User: The target is an archaeal PRC-barrel domain-containing protein: MSSTFSMEILRRKVIDIAGEVLGTLADFTIDSSTGNIVAILVALEPDLDPTVLPWPIEDGLISIPADEIDKIGKSVQLSR

The starting nanobody is: EVQLVESGGGLVQPGGSLRLSCAASGFTFDKYDIIGWVRRAPGKGEELVAYIILVTGSTWYADSVKGRFTISADISKNTAYLQMNSLRVEDTAVYYCARANLRSDDDDGFDYWGQGTLVTVSS

Predicted starting complex, target first:
């Protein structure tokens, strides 16, 4: 896991199940005791209203739980 | 004109410390910037040393420098820093500051680069 979350995966687009681009991968939240990724932080597209999204927002970033990620490839595909 | 200007390089003995600075000129750092330090030693390729994600303050370090180097930034001063402690001969390289932005339309990687500053660790 450690080398997978290098600089090269930052800035990938984050896409919801409907195929809509939510934003770009900005950072991760790690459980310090396990090293597992708990959530991804997504820099939201400028034209999206964060108040209508189901994820909490802080300082322009939304936090999406790791269990909502379907796969990570050229883009980050969400399961919901 | 957009520039990143590194400073703080020089000659230092093993075990010494140096602090590199990277000042943006012609633009200002914003919270969506990722600032990195990349080094290039003679006969070797480029090595990403560290980066900082400005909006979160999160940092990453290469295993070769972890515990010895500290990256930081002060957006109000439009400057990023690399504190290098416990320097070793193998840290000898030209150090480049570089910037990527989370909202850029570019593919991957850094799009703005500095001219580099030479760090020589020798007795």
């Amino acid at each position: 896991m450690s080398s997978t979350f290098s600089m090269e995966i930052l800035r990938r687009k984050v896409i919801d199940i409907a195929g809509e681009v939510l934003g770009t991968l900005a950072d991760f939240t790690i459980d310090s005791s396990t090293g597992n990724i708990v959530a991804i932080l997504v820099a939201l597209e400028p034209d999206l209203d964060p108040t209508v999204l189901p994820w909490p927002i802080e300082d322009g970033l939304i936090s999406i739980p790791a269990d909502e990620i379907d796969k990570i490839g050229k883009s980050v595909q969400l399961s919901r | 004109e957009v520039q990143l200007v590194e400073s703080g390089g020089g000659l230092v003995q093993p075990g010494g410390s140096l602090r590199l600075s990277c000042a943006a000129s012609g633009f200002t750092f914003d919270k969506y910037d990722i600032i990195g330090w990349v080094r290039r030693a003679p006969g070797k390729g480029e090595e990403l040393v560290a980066y900082i994600i400005l909006v979160t303050g999160s940092t990453w370090y290469a295993d070769s420098v972890k515990g010895r180097f500290t990256i930081s930034a002060d957006i109000s001063k439009n400057t990023a820093y690399l504190q290098m402690n416990s320097l070793r001969v193998e840290d000898t390289a030209v150090y480049y500051c570089a910037r990527a932005n989370l909202r850029s339309d570019d593919d991957d990687g850094f799009d703005y680069w500095g001219q580099g500053t030479l760090v020589t660790v020798s007795s």

Where do they meet?

Expert: The target site spans helix residue M7, loop residues L10 and L61, and strands carrying R11, A26, D27 and A43. Numbering is sequential along each chain. All structures and outcomes here are computed predictions, untested by experiment.

User: Binder A100 grazes target M7 and R11, and binder D106's backbone hydrogen-bonds to R11. What does A100W+D106S do to engagement?

Expert: It probably weakens it. No reliable pose emerges from the prediction; tryptophan may be too bulky here.

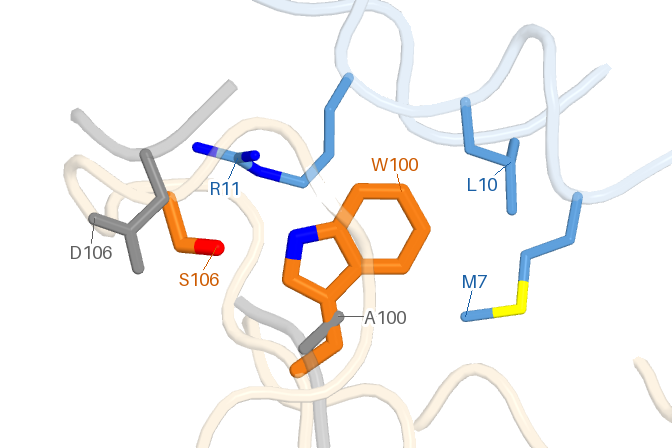
A100W+D106S near target M7, L10 and R11, with old side chains gray, new ones orange and target residues blue. Dashes in these pictures mark polar contacts in a single prediction; the text counts only contacts that most of the models share.

User: T56 packs against and hydrogen-bonds to target D27; S104's backbone bonds to target R11. Is T56S+S104T worth keeping?

Expert: No, predicted binding declines, and the pose is uncertain. Losing threonine's methyl at 56 may cost packing.

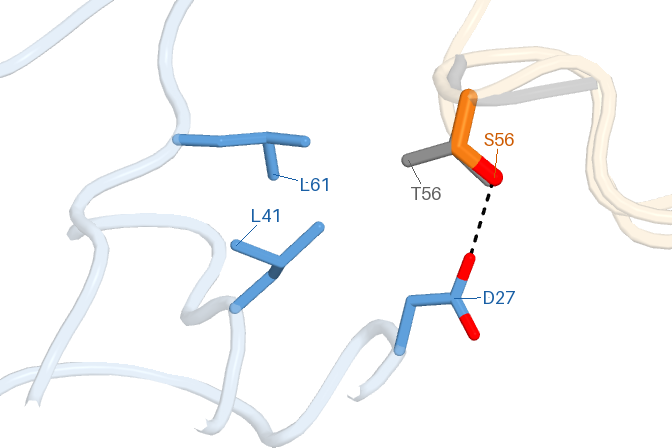
T56S near target D27, L41 and L61.

User: I34 rests against target M7 and L10, while D108 brushes target R11. Would I34A+D108E strengthen the grip?

Expert: No, the modelled grip weakens, with no clear placement. Alanine may leave that hydrophobic patch uncovered.

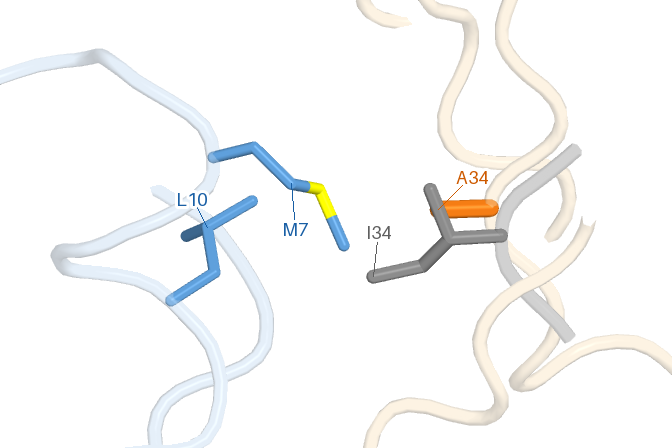
I34A near target M7 and L10.

User: V55 touches target L61, and N101's backbone bonds to target R11. Would V55Y+N101K improve our hit?

Expert: No, a predicted setback, without dependable contacts. Tyrosine might crowd L61, or R11 might repel lysine.

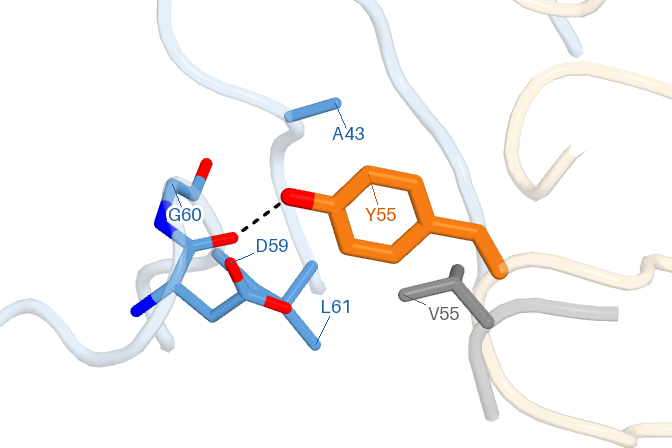
V55Y near target A43, D59 and L61.

User: F110 lies against target M7, and N101 has that backbone bond to target R11. Does N101D+F110Y give better affinity?

Expert: No, poorer affinity is expected. The pose is unresolved, but a hydroxyl at 110 may suit the nonpolar methionine badly.

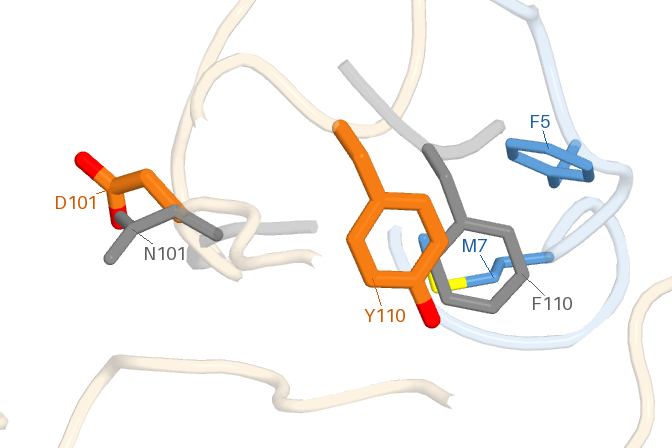
N101D+F110Y with target F5 and M7.

User: S58 hydrogen-bonds to target D27. Is binding stronger or weaker with S58N?

Expert: Weaker, by prediction, with no settled pose. This lone substitution suggests that serine's short hydroxyl fits the carboxylate better than a longer amide.

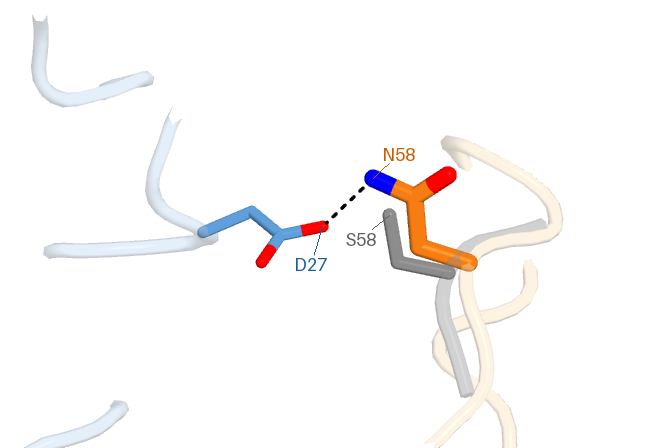
S58N beside target D27.

User: T56 and S104 bond to target D27 and R11, respectively. Predict the consequence of T56N+S104W.

Expert: Weaker engagement is expected. The new contacts are uncertain; asparagine may miss the D27 bond, or tryptophan may crowd CDR3.

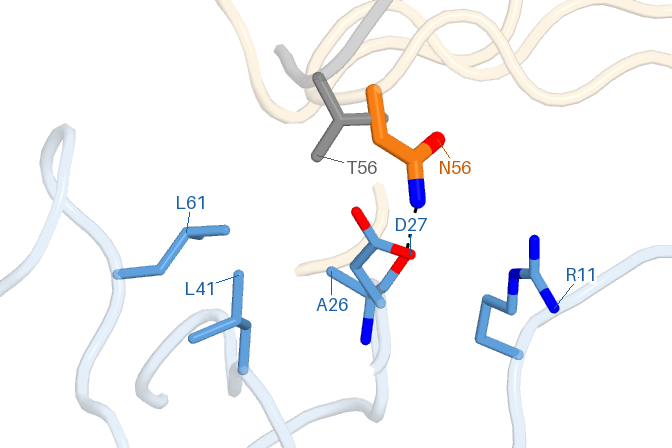
T56N near target A26, D27 and L41.

User: V55 meets target L61, and A100 skims target M7 and R11. Is V55I+A100G worth adopting?

Expert: No, computed binding declines. Without a trustworthy pose, contacts don't explain why such modest substitutions hurt.

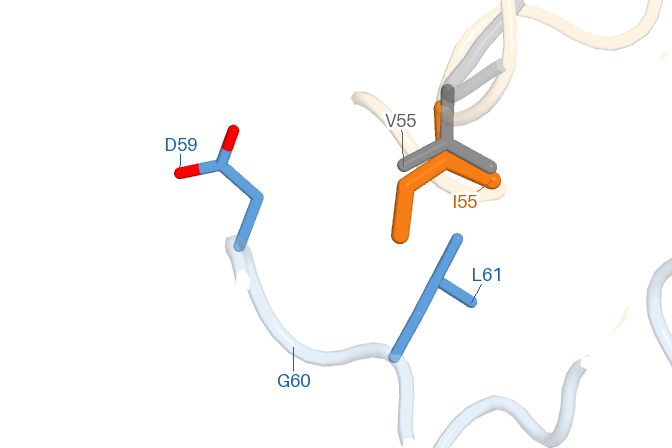
V55I near target D59, G60 and L61.

User: Y51 in CDR2 covers target M7 and L10. Would Y51W tighten the grip?

Expert: No, it is predicted to loosen it, leaving no convincing pose. The larger ring may not fit. The starting design remains the baseline.

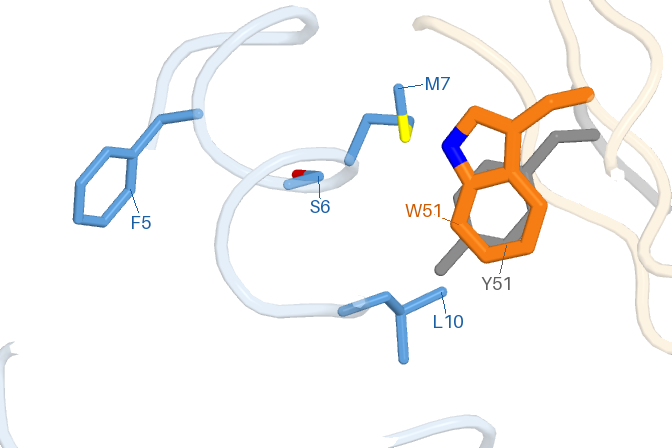
Y51W near target M7 and L10.

User: In CDR3, R103 touches target P46 and bonds to target L44's backbone; D107's backbone bonds to target R11. Would switching to R103Y+D107Q improve our hit?

Expert: Yes, a predicted improvement, and it becomes the baseline. Y103 keeps the L44 bond and packs against target A43, while Q107 only grazes target R11, R12 and K13. Binder A100 now packs against R11, and binder G109's backbone bonds to it. Either ring packing or a resettled loop could explain the gain.

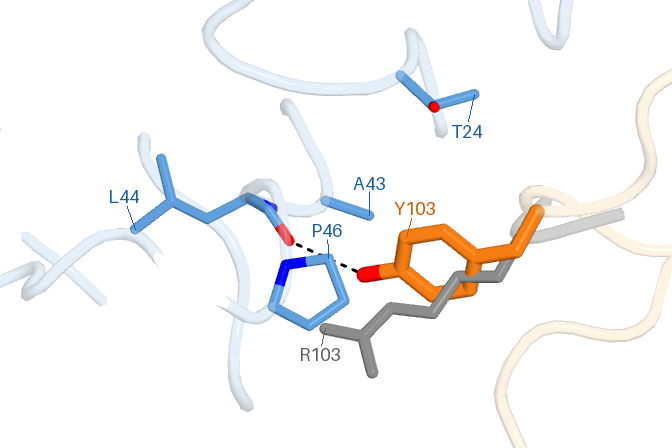
R103Y near target A43, L44 and P46.

User: I34 in CDR1 now contacts target L10 and R11. Does I34Y give better affinity than the baseline?

Expert: Yes, far better predicted affinity, so it is carried forward. Y34 packs against target M7, L10 and R11 and hydrogen-bonds to target A26's backbone. The ring likely fills the patch while the hydroxyl anchors it. Binder L102 replaces A100 in packing against R11, and binder Y103 loses its A43 and L44 contacts.

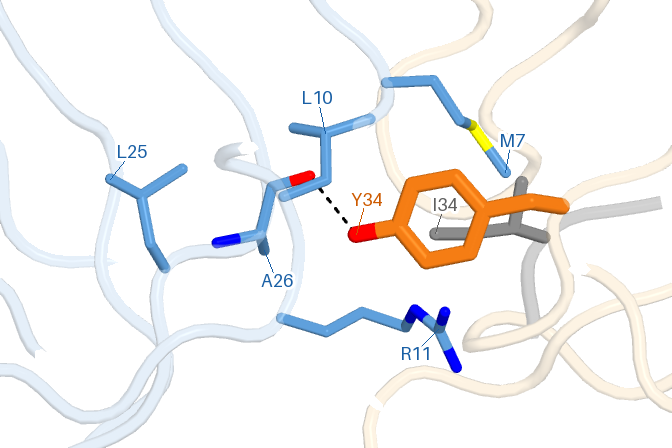
I34Y near target M7, L10, R11 and A26.

User: S58 bonds to target D27, and L102 sits against target R11, T24 and A26. Stronger or weaker with S58L+L102W?

Expert: Much weaker in the prediction, with no reliable placement. Leucine's side chain cannot hydrogen-bond to D27, and tryptophan may be too large for the strand surface.

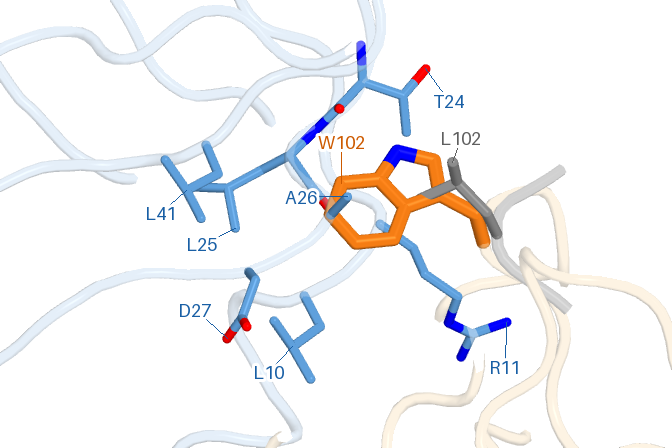
L102W, overlaid on the earlier design's pose, near target R11, T24 and A26.

User: Y34 spans target M7, L10, R11 and A26; N101's backbone bonds to R11. What follows from Y34L+N101E?

Expert: Far weaker engagement is predicted, and the pose is unclear. Losing tyrosine's ring and hydroxyl is a plausible cause, though glutamate may contribute.

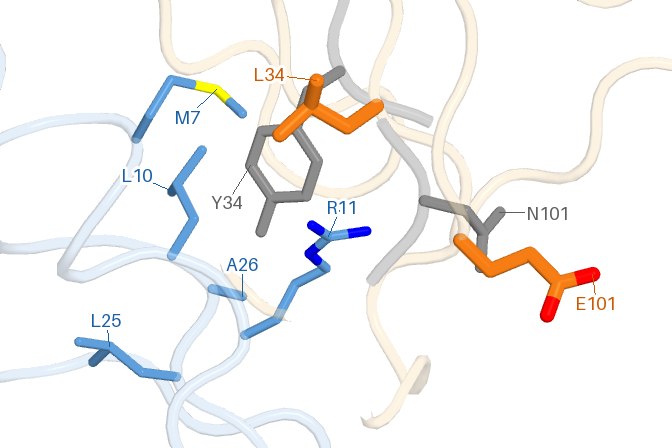
Y34L+N101E near target M7, L10, R11 and A26.

User: N101 and S104 both hydrogen-bond to target R11. Is N101H+S104G worth keeping?

Expert: Yes, predicted binding improves, making this variant the baseline. H101 retains the backbone bond, while G104 hardly reaches R11. These contacts don't explain the gain; glycine might let the loop turn more easily.

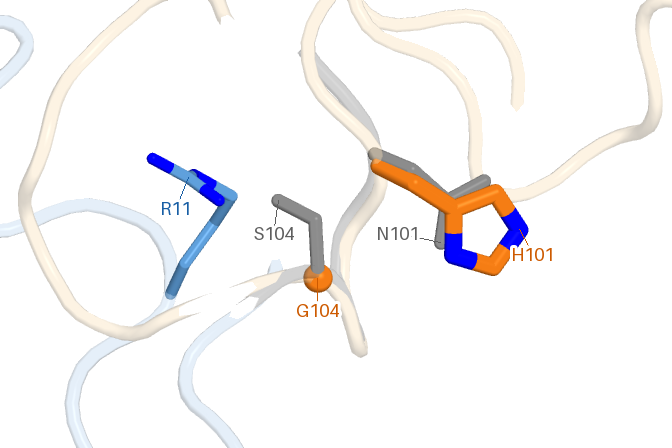
N101H+S104G beside target R11.

User: Y34 packs against target L10 and R11 and bonds to target A26; Q107 brushes R11. Would Y34I+Q107T strengthen the grip?

Expert: No, the modelled grip weakens greatly. I34 touches target M7 and L10, T107 grazes R11, and binder Y103 regains its bond to target L44. That apparently cannot offset losing the A26 bond.

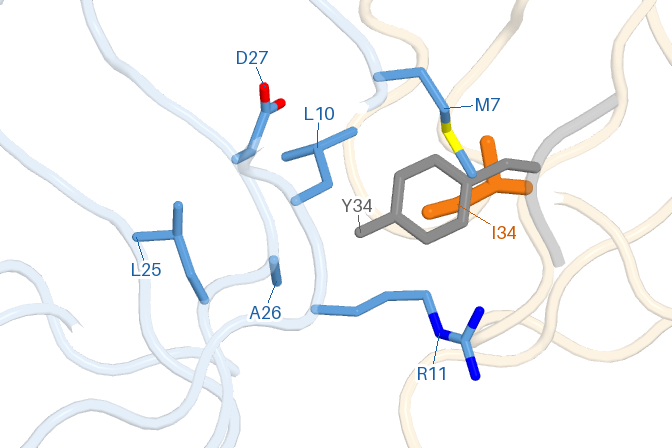
Y34I near target M7, L10 and A26.

User: T56 still packs against and bonds to target D27, and F110 rests on target M7. Would T56S+F110E improve on the baseline?

Expert: No, a large predicted setback, with no dependable pose. Glutamate puts a charge where a ring covers methionine, which is probably unfavorable, and serine may lose threonine's packing against D27.

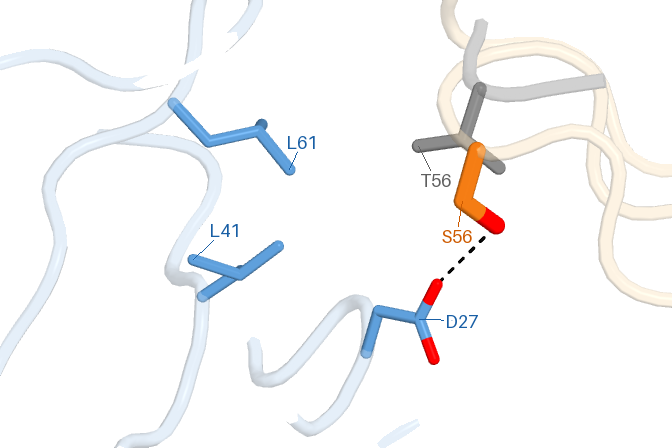
T56S near target D27, L41 and L61.

User: In the baseline, Y34 contacts target L10, R11 and A26, while Q107 skims R11. Does Y34I+Q107D give better affinity?

Expert: No, far poorer computed affinity. I34 meets target M7 and R11, and D107 makes no consistent contact. Again the ring and its A26 bond are missing, a likely cause given what I34Y does alone.

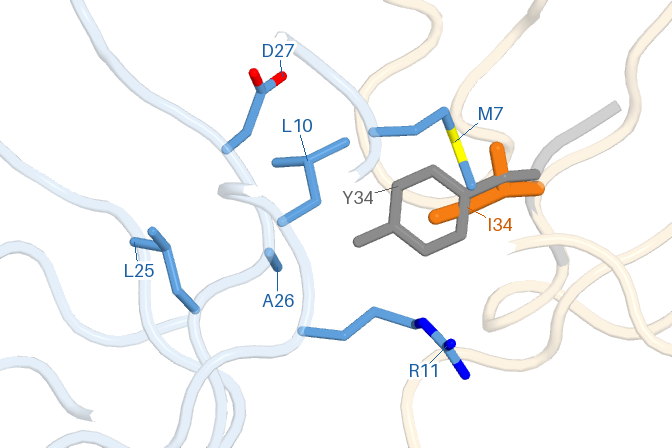
Y34I near target M7, R11 and A26.

User: Which design comes out best overall?

Expert: The one carrying I34Y+N101H+R103Y+S104G+D107Q: EVQLVESGGGLVQPGGSLRLSCAASGFTFDKYDYIGWVRRAPGKGEELVAYIILVTGSTWYADSVKGRFTISADISKNTAYLQMNSLRVEDTAVYYCARAHLYGDDQDGFDYWGQGTLVTVSS

It is predicted to bind far better than the starting design, with moderate confidence in the modelled interface.

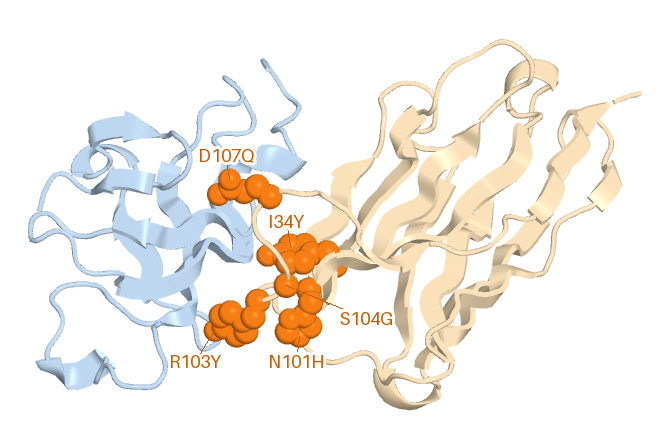
The final complex, with the target pale blue, the binder pale orange and side chains that differ from the start as orange spheres.

User: What does this target want from a binder?

Expert: Most clearly, the predictions favor tyrosine at binder position 34, with its ring against target L10 and R11 and a hydrogen bond to target A26's backbone. Around it they favor aromatic or nonpolar cover: binder Y51, I53 and F110 over the patch at target M7 and L10, V55 on target L61, Y32 on target A43, and L102 against target R11, T24 and A26.

Target D27 appears to suit the short hydroxyl side chains of binder T56 and S58. Target R11 bonds to the CDR3 backbone at H101, D105 and G109, so loop shape probably matters there. R103Y+D107Q and N101H+S104G are favored as pairs, with each member's share unknown.

The predictions argue against smaller aliphatic residues at binder position 34, tryptophan at 51 and longer side chains at 58. Variants that replace T56, enlarge 55, 100 or 102, or make 110 more polar also fare worse, though each carries a second substitution that may share the blame.